# Designing a minibinder against RraB

The target is the ribonuclease E inhibitor RraB from Citromicrobium bathyomarinum.

Target sequence: MSVSDERLAAEWATDDEVLRSLASNGDQPEIVRSVDVSFIGDQHQLEALAKDFQADGFELAYWSETDAGEPWLFLKRIQKSDRATIHSMTRRCLQAAEEFGVEHDGWGCMAHNANGPIDNENPA

Starting binder sequence: SLKERYRRGGFRDPEFLKYLDNVARQAAVEVYREHPDRSELPEATFRREFGSRVFELLREGGFVESPEDLSEENWATIRSLANQMLNYIPPQR

The two are predicted to dock like this:
């Protein structure tokens, strides 16, 4: 399965926007944290994707639904939020979306510093 | 079972806390979905809707039936999770 260079570049640009937002919140990308990825599509294909992603260290976080009632899968992995790791993750997610015929719907996490997750009571 | 662990240890049970972390992320995603412009979402509104959504997810999961089933300490934990989730960047769209 191959993802076009054009699609990958567009998704990596979006990743960089999220990384800039994390940095503006004080994120230190070398710190491990839980990173979420999500997919929308057919229930059976998403279940197969989730099983396949176990080999990459992802585990089920939860299921949801879109406003249209489409199955929405959330997976999580403990990892760093550095650019190389996030870009590699996004390539893997896009390849899986092609393979299983589902949509990759992005990723997210909390900003972290040496004290852990950054929250409103202890901003960076 | 997770329900048995909850009955025995409540919010102090480590496996329930892992589940609760997922509940908090789901609640945050769902609140943010209702407020596409986060810059217009007051923190107090987020905290109230987050707490309500966490309760509803716990009720749907069969852990509680009413808000009074959660102790003051449990609600303090939920408020602490809300503070963390104010800075959570959910998977988008």
């Amino acid at each position: 399965m191959s993802v076009s260079d054009e699609r990958l570049a567009a998704e990596w640009a979006t990743d960089d926007e999220v990384l800039r937002s994390l940095a503006s919140n004080g994120d230190q990308p070398e710190i491990v944290r839980s990173v979420d990825v999500s997919f929308i599509g057919d229930q059976h294909q998403l279940e197969a994707l989730a099983k396949d992603f176990q080999a990459d260290g992802f585990e089920l976080a939860y299921w949801s639904e879109t406003d249209a009632g489409e199955p929405w899968l959330f997976l999580k992995r403990i990892q760093k939020s550095d650019r190389a790791t996030i870009h590699s993750m996004t390539r893997r997610c896009l390849q899986a979306a092609e393979e299983f015929g589902v949509e990759h719907d992005g990723w997210g996490c909390m900003a972290h510093n040496a004290n852990g997750p950054i929250d409103n009571e202890n901003p960076a | 079972s997770l329900k048995e662990r909850y009955r025995r240890g409540g919010f102090r049970d480590p496996e329930f806390l892992k589940y609760l972390d997922n509940v908090a992320r789901q609640a945050a995603v769902e609140v943010y979905r209702e407020h596409p412009d986060r810059s217009e979402l007051p923190e107090a509104t987020f905290r109230r809707e987050f707490g309500s959504r966490v309760f509803e997810l716990l009720r749907e999961g069969g852990f509680v039936e009413s808000p009074e089933d959660l102790s003051e300490e449990n609600w303090a934990t939920i408020r602490s999770l809300a503070n963390q989730m104010l800075n959570y960047i959910p998977p988008q769209r």

Every structure and binding outcome described here is a computed prediction, not a measurement.

## Design 1: Ile89Val

Is the binder substitution Ile89Val positive, negative or null for affinity?

Result: Negative, the prediction says. Ile89, in the binder's C-terminal loop, rests against target Val18 and Leu22. Valine keeps the backbone hydrogen bond to target Cys109 but loses both hydrophobic contacts, probably because it is one carbon shorter. Ile89 stays.

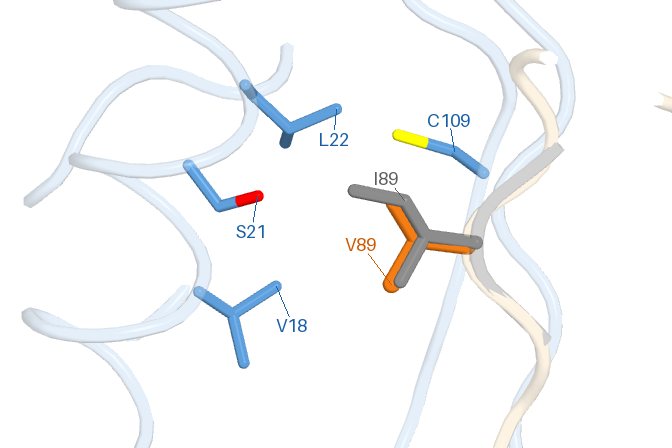
Ile89Val, with the old side chain in gray, the new one in orange, and target Val18, Ser21, Leu22 and Cys109 in blue. Each close-up shows one of several predicted models, with close polar atoms joined by dashes; the text counts only contacts that most of the models share.

## Design 2: Glu30Asp

Does Glu30Asp improve binding, or is it a liability?

Result: It improves predicted binding. Either acid at this position in binder helix 2 only grazes target Ser64, but with aspartate, binder Arg33 gains a salt bridge to target Asp67. The shorter acid may leave the arginine freer to reach across. This becomes the best design so far.

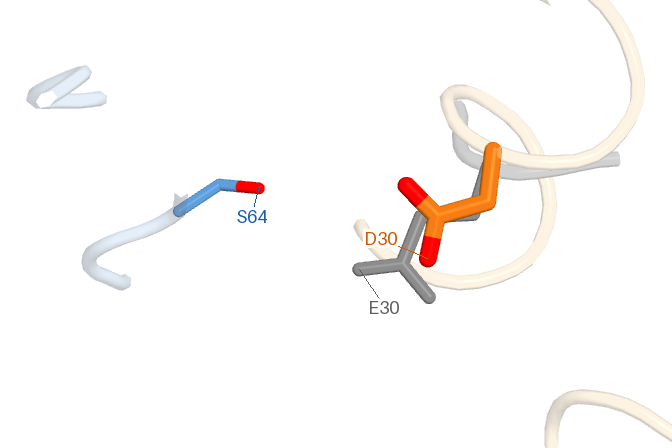
Glu30Asp beside target Ser64.

## Design 3: Pro90Leu

If Pro90Leu goes into the binder, is the complex more or less stable?

Result: Far less stable, as modelled. Pro90 lies in the terminal loop and only brushes target Trp107 and Gly108. With leucine, the binder cannot be placed reliably, so there are no new contacts to compare. Proline's rigid ring may hold the loop in shape for its neighbors, and it is kept.

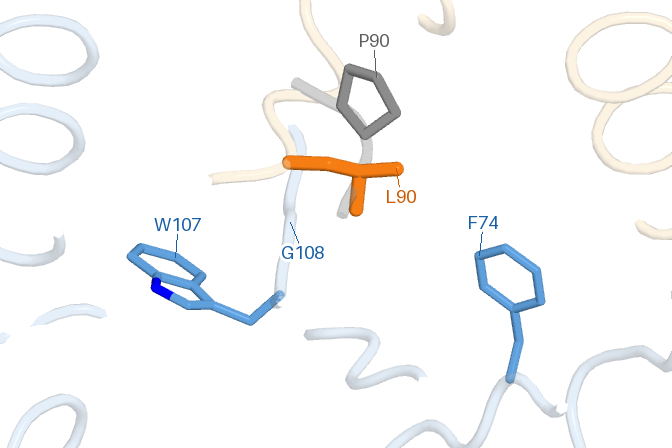
Pro90Leu with target Phe74, Trp107 and Gly108.

## Design 4: Gln26Met

Can you make Gln26Met without worrying about losing binding?

Result: No, predicted binding drops sharply. In binder helix 2, methionine lies against target Tyr62 as glutamine does. However, binder Arg33 loses its salt bridge to target Asp67, and binder Arg25 approaches the similarly positive target Lys76. A new salt bridge from binder Arg47 to target Glu121 apparently fails to compensate. Gln26 stays.

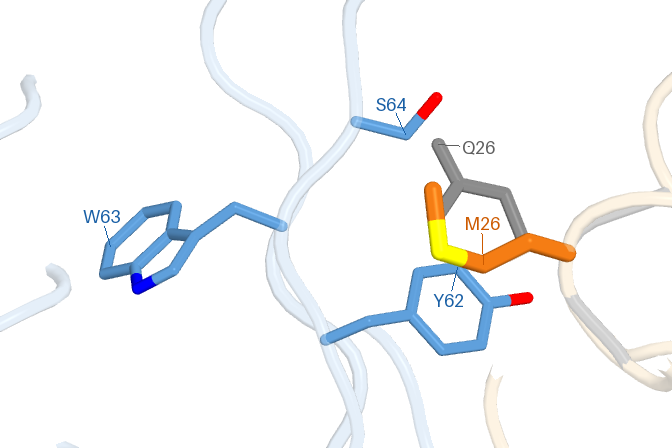
Gln26Met with target Tyr62, Trp63 and Ser64.

## Design 5: Leu86Gln

Does Leu86Gln leave the binder's affinity unchanged?

Result: No, predicted affinity increases. Leu86, in binder helix 4, sits against target Asn120, which glutamine hardly reaches. Binder Glu43 also loses its hydrogen bond to that asparagine, and binder Gln84 leaves target Asp119. These losses do not explain the gain, though a polar side chain may suit these polar surroundings. Glu30Asp/Leu86Gln is now the best design so far.

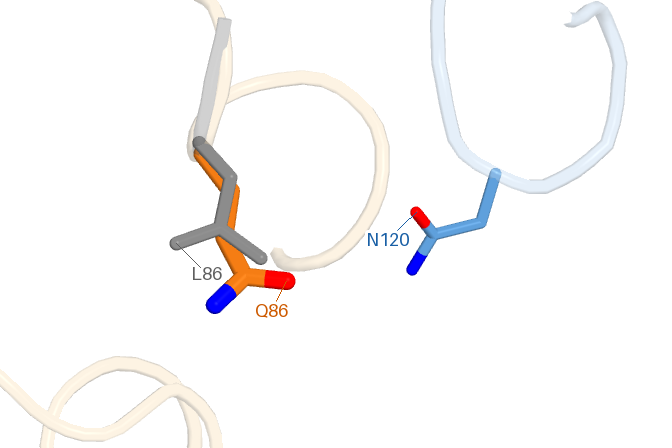
Leu86Gln beside target Asn120.

## Design 6: Glu43Asp

What happens to affinity when Glu43Asp is introduced?

Result: Computed affinity holds steady. Glu43, in binder helix 3, now only skims target Asn120, and the shorter aspartate makes no lasting contact. There seems to be little to lose here. The substitution is not carried forward.

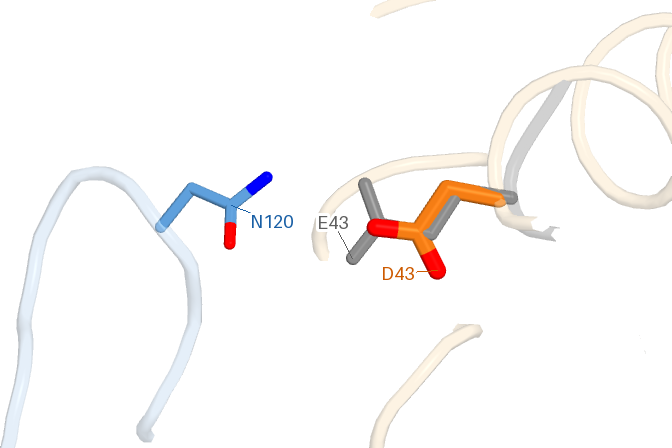
Glu43Asp with target Asn120.

## Design 7: Ile89Gln

Would you rate Ile89Gln as positive, negative or null for affinity?

Result: Strongly negative, by prediction. Glutamine preserves the loop's backbone hydrogen bond to target Cys109 and its contact with target Val18, but loses target Leu22. A polar amide probably fits this hydrophobic patch poorly. Binder Asn83 and Gln84 gain contact with target Asp119, and binder Asn87 bonds to target Asn120, without rescuing the design. Ile89 is retained.

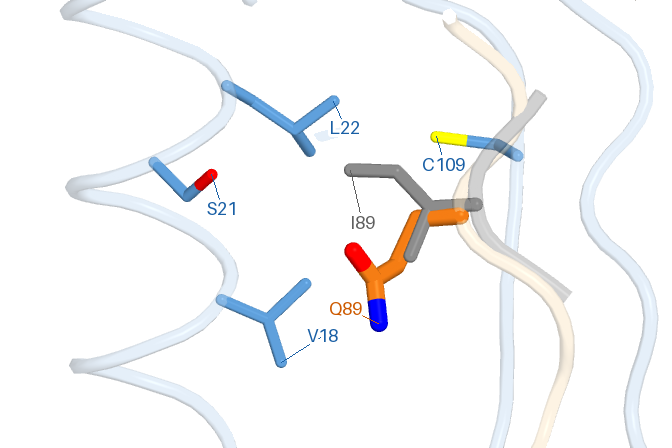
Ile89Gln with target Val18, Ser21, Leu22 and Cys109.

## Design 8: Gln26Ile

Is Gln26Ile a help to binding or a liability?

Result: It is a large predicted liability. Isoleucine still meets target Tyr62, and binder Gln84 gains contact with target Asp119, but binder Val29 comes away from target Phe74. Since methionine also fares badly, a hydrophobic surface against the tyrosine appears to be no substitute for glutamine, which stays.

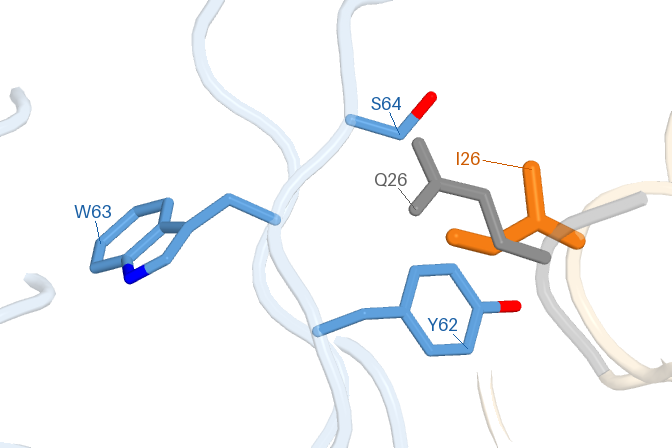
Gln26Ile with target Tyr62, Trp63 and Ser64.

## Design 9: Val29Trp

With Val29Trp in the binder, is the complex more or less stable?

Result: Much less stable, the model suggests. Val29, in binder helix 2, contacts target Phe74. Tryptophan adds target Tyr62 and Trp72, and binder Arg25 gains a hydrogen bond to target Ser34. The extra contacts do not account for the drop; perhaps the bulky, rigid ring disturbs how the helix sits. Val29 is kept.

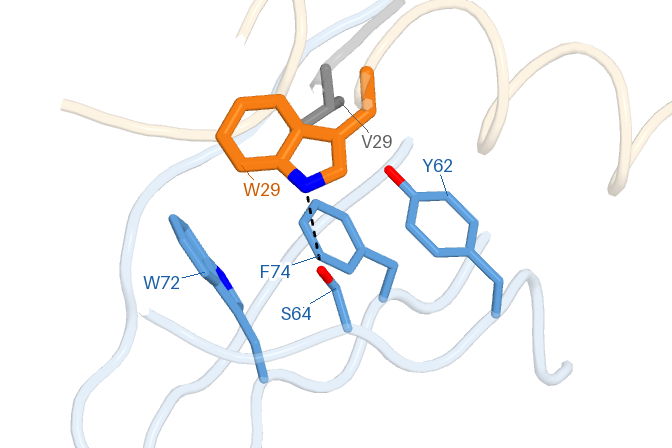
Val29Trp with target Tyr62, Ser64, Trp72 and Phe74.

## Design 10: Arg93Lys

Can you order Arg93Lys without fear of losing binding?

Result: Yes, binding is expected to hold steady. Arg93, the binder's last residue, forms a salt bridge with target Glu103 and touches target Asp105. Lysine pairs with target Glu11 instead, lies along target His104, Asp105 and Gly106, and hydrogen-bonds to the backbone of the first two. It also nears the positive target Arg7, so gains and losses may cancel. Arg93 stays.

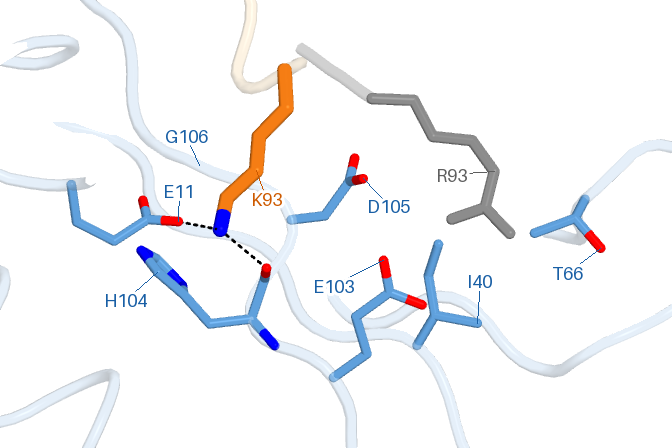
Arg93Lys with target residues including Glu11, Glu103, His104, Asp105 and Gly106.

## Design 11: Leu17Gln

Does Leu17Gln leave the binder's affinity unchanged?

Result: Yes, predicted affinity is intact. Neither side chain at this position in binder helix 2 keeps contact with the target. Elsewhere, binder Arg25 gains a hydrogen bond to target Ser34 but nears the like charge of target Lys76. The substitution is set aside.

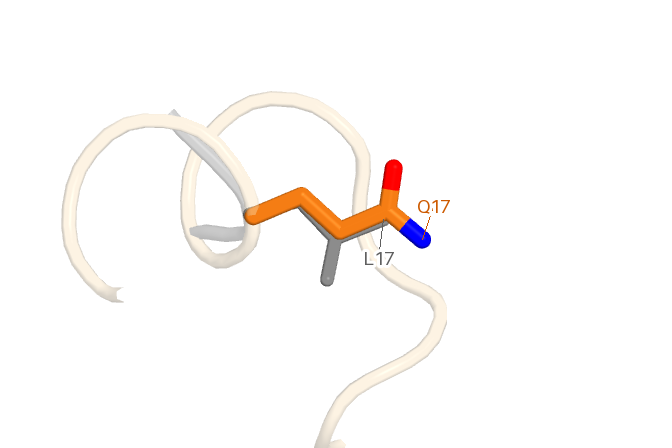
Leu17Gln, with no target residue near enough to draw.

## Design 12: Glu43Gln

How does affinity respond when Glu43Gln is introduced?

Result: It holds steady in the prediction. The neutral amide gives up glutamate's faint contact with target Asn120, and binder Arg93 stops resting on target Asp105. Together with Glu43Asp, this suggests that neither length nor charge matters much at this helix 3 position. Glu43 remains.

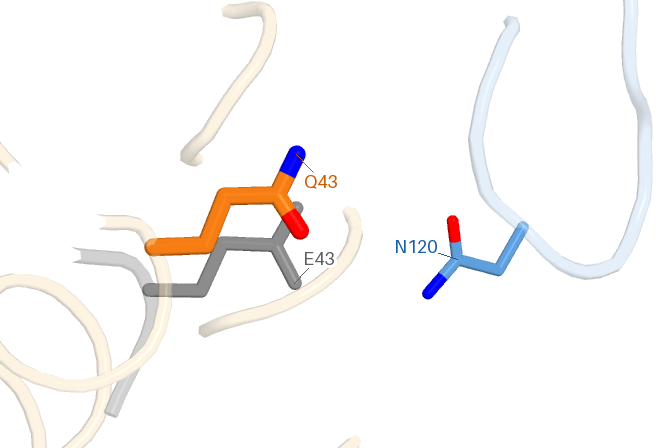
Glu43Gln with target Asn120.

## Design 13: Gln26Arg

Is Gln26Arg positive, negative or null for affinity?

Result: Strongly negative, as computed. Arginine keeps the contact with target Tyr62, and binder Arg25 gains a hydrogen bond to target Ser34, so the contacts offer no clear cause. With methionine, isoleucine and arginine all far worse, this site probably favors glutamine's particular shape and neutral polarity. Gln26 is kept.

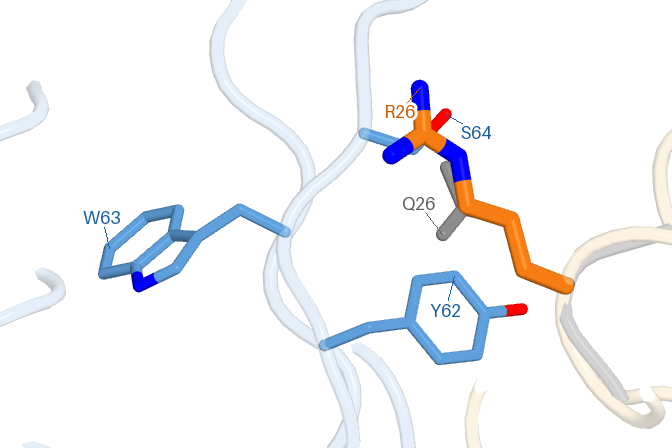
Gln26Arg with target Tyr62, Trp63 and Ser64.

## Design 14: Arg47Gln

Does Arg47Gln improve binding, or is it a liability?

Result: Neither; it is predicted to be neutral. Arg47, in binder helix 3, has only glancing contact with target Asn120, and glutamine has none that persists. Binder Glu43 regains its hydrogen bond to that asparagine, with no evident benefit. The best design so far is unchanged.

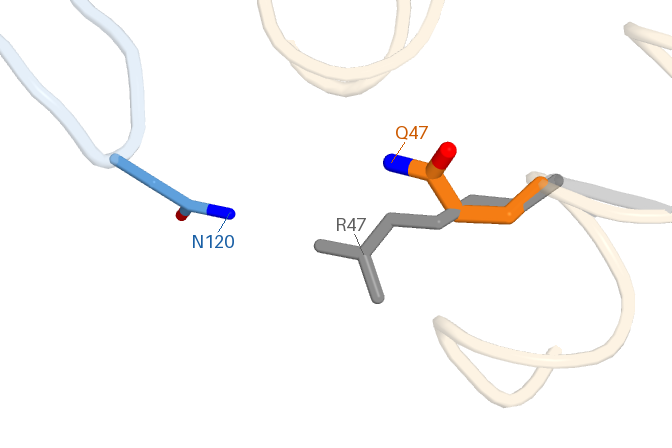
Arg47Gln with target Asn120.

## Design 15: Val29Lys

If Val29Lys goes into the binder, is the complex more or less stable?

Result: About equally stable, as modelled. Lysine keeps valine's contact with target Phe74, reaches target Tyr62 and Trp72, and hydrogen-bonds to target Ser64. Its flexible chain may settle among these rings more easily than tryptophan does. Binder Arg33 loses its hydrogen bond to the backbone of target Glu65, possibly offsetting the gains. Val29 stays.

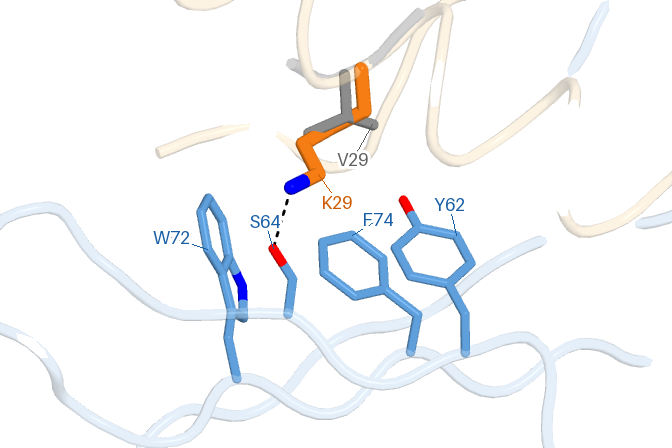
Val29Lys with target Tyr62, Ser64, Trp72 and Phe74.

## Design 16: Asn74Asp

Can you make Asn74Asp without worrying about losing binding?

Result: Yes, predicted binding is about the same. Neither residue at this position in binder helix 4 engages the target consistently, which is probably why the added negative charge matters little. The substitution is not adopted.

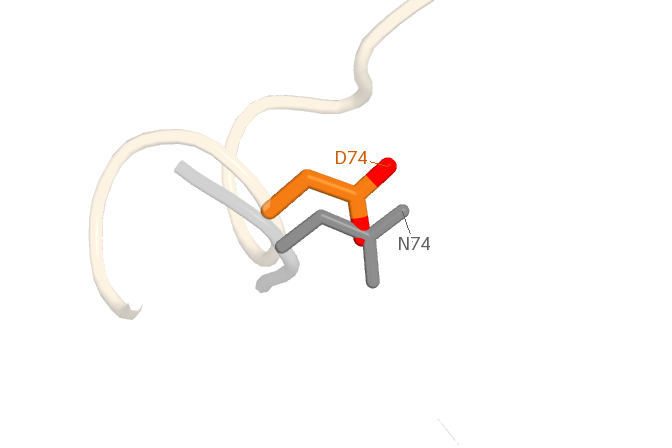
Asn74Asp, with no target residue near enough to draw.

## Design 17: Met85Phe

Does Met85Phe leave the binder's affinity unchanged?

Result: No, predicted affinity increases greatly. Both side chains reach from binder helix 4 to target Met110, but the flat aromatic ring may offer that methionine a broader, firmer surface. Binder Arg25 also gains a hydrogen bond to target Ser34 and contact with target Tyr62, although it nears the positive target Lys76. The substitution is kept.

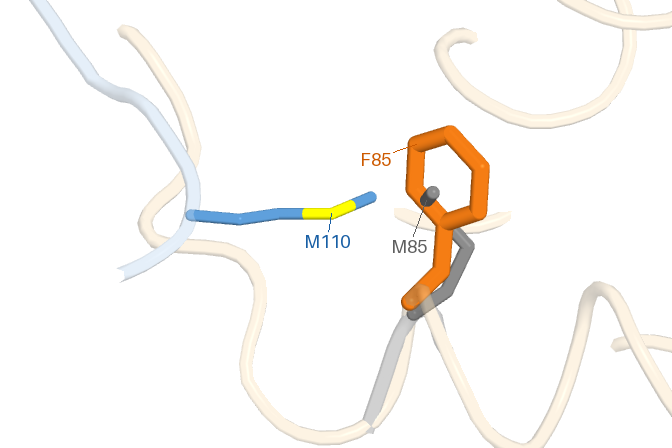
Met85Phe beside target Met110.

## The final design and what the target favors

The best design overall is Glu30Asp/Met85Phe/Leu86Gln. It is predicted to bind far better than the starting binder, and its interface is modelled with confidence.

Final binder sequence: SLKERYRRGGFRDPEFLKYLDNVARQAAVDVYREHPDRSELPEATFRREFGSRVFELLREGGFVESPEDLSEENWATIRSLANQFQNYIPPQR

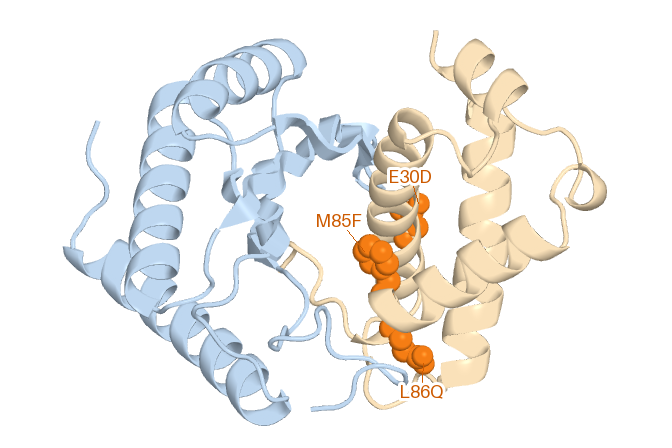
The whole final complex, with the target in pale blue, the binder in pale orange, and the side chains that differ from the start as orange spheres.

The predictions favor a binder that lays helix 2 across the target's strands. Binder Asn22 hydrogen-bonds to target Ala61 and Lys76, while binder Arg25 and Arg33 form salt bridges with target Asp36 and Asp67, respectively; these roles are modelled but untested by substitution. Binder position 26 favors glutamine against target Tyr62, position 29 accepts small valine or flexible lysine against target Phe74, and position 30 prefers aspartate to glutamate.

Helix 4 and the terminal loop carry the rest of the interface. Here the predictions favor aromatic Phe85 against target Met110, polar glutamine over leucine at 86, hydrophobic Ile89 spanning target Val18 and Leu22, and proline at 90. Binder Tyr88 and Pro91, also untested, add a hydrogen bond to target Asp36 and packing against target Phe74 and Trp107, respectively. Either arginine or lysine serves at 93, and the substitutions tried at binder positions 17, 43, 47 and 74 make little difference.

The predictions argue against replacing binder Gln26 or Pro90, putting a bulky ring at 29, or making 89 smaller or polar, even when the change brings additional contacts.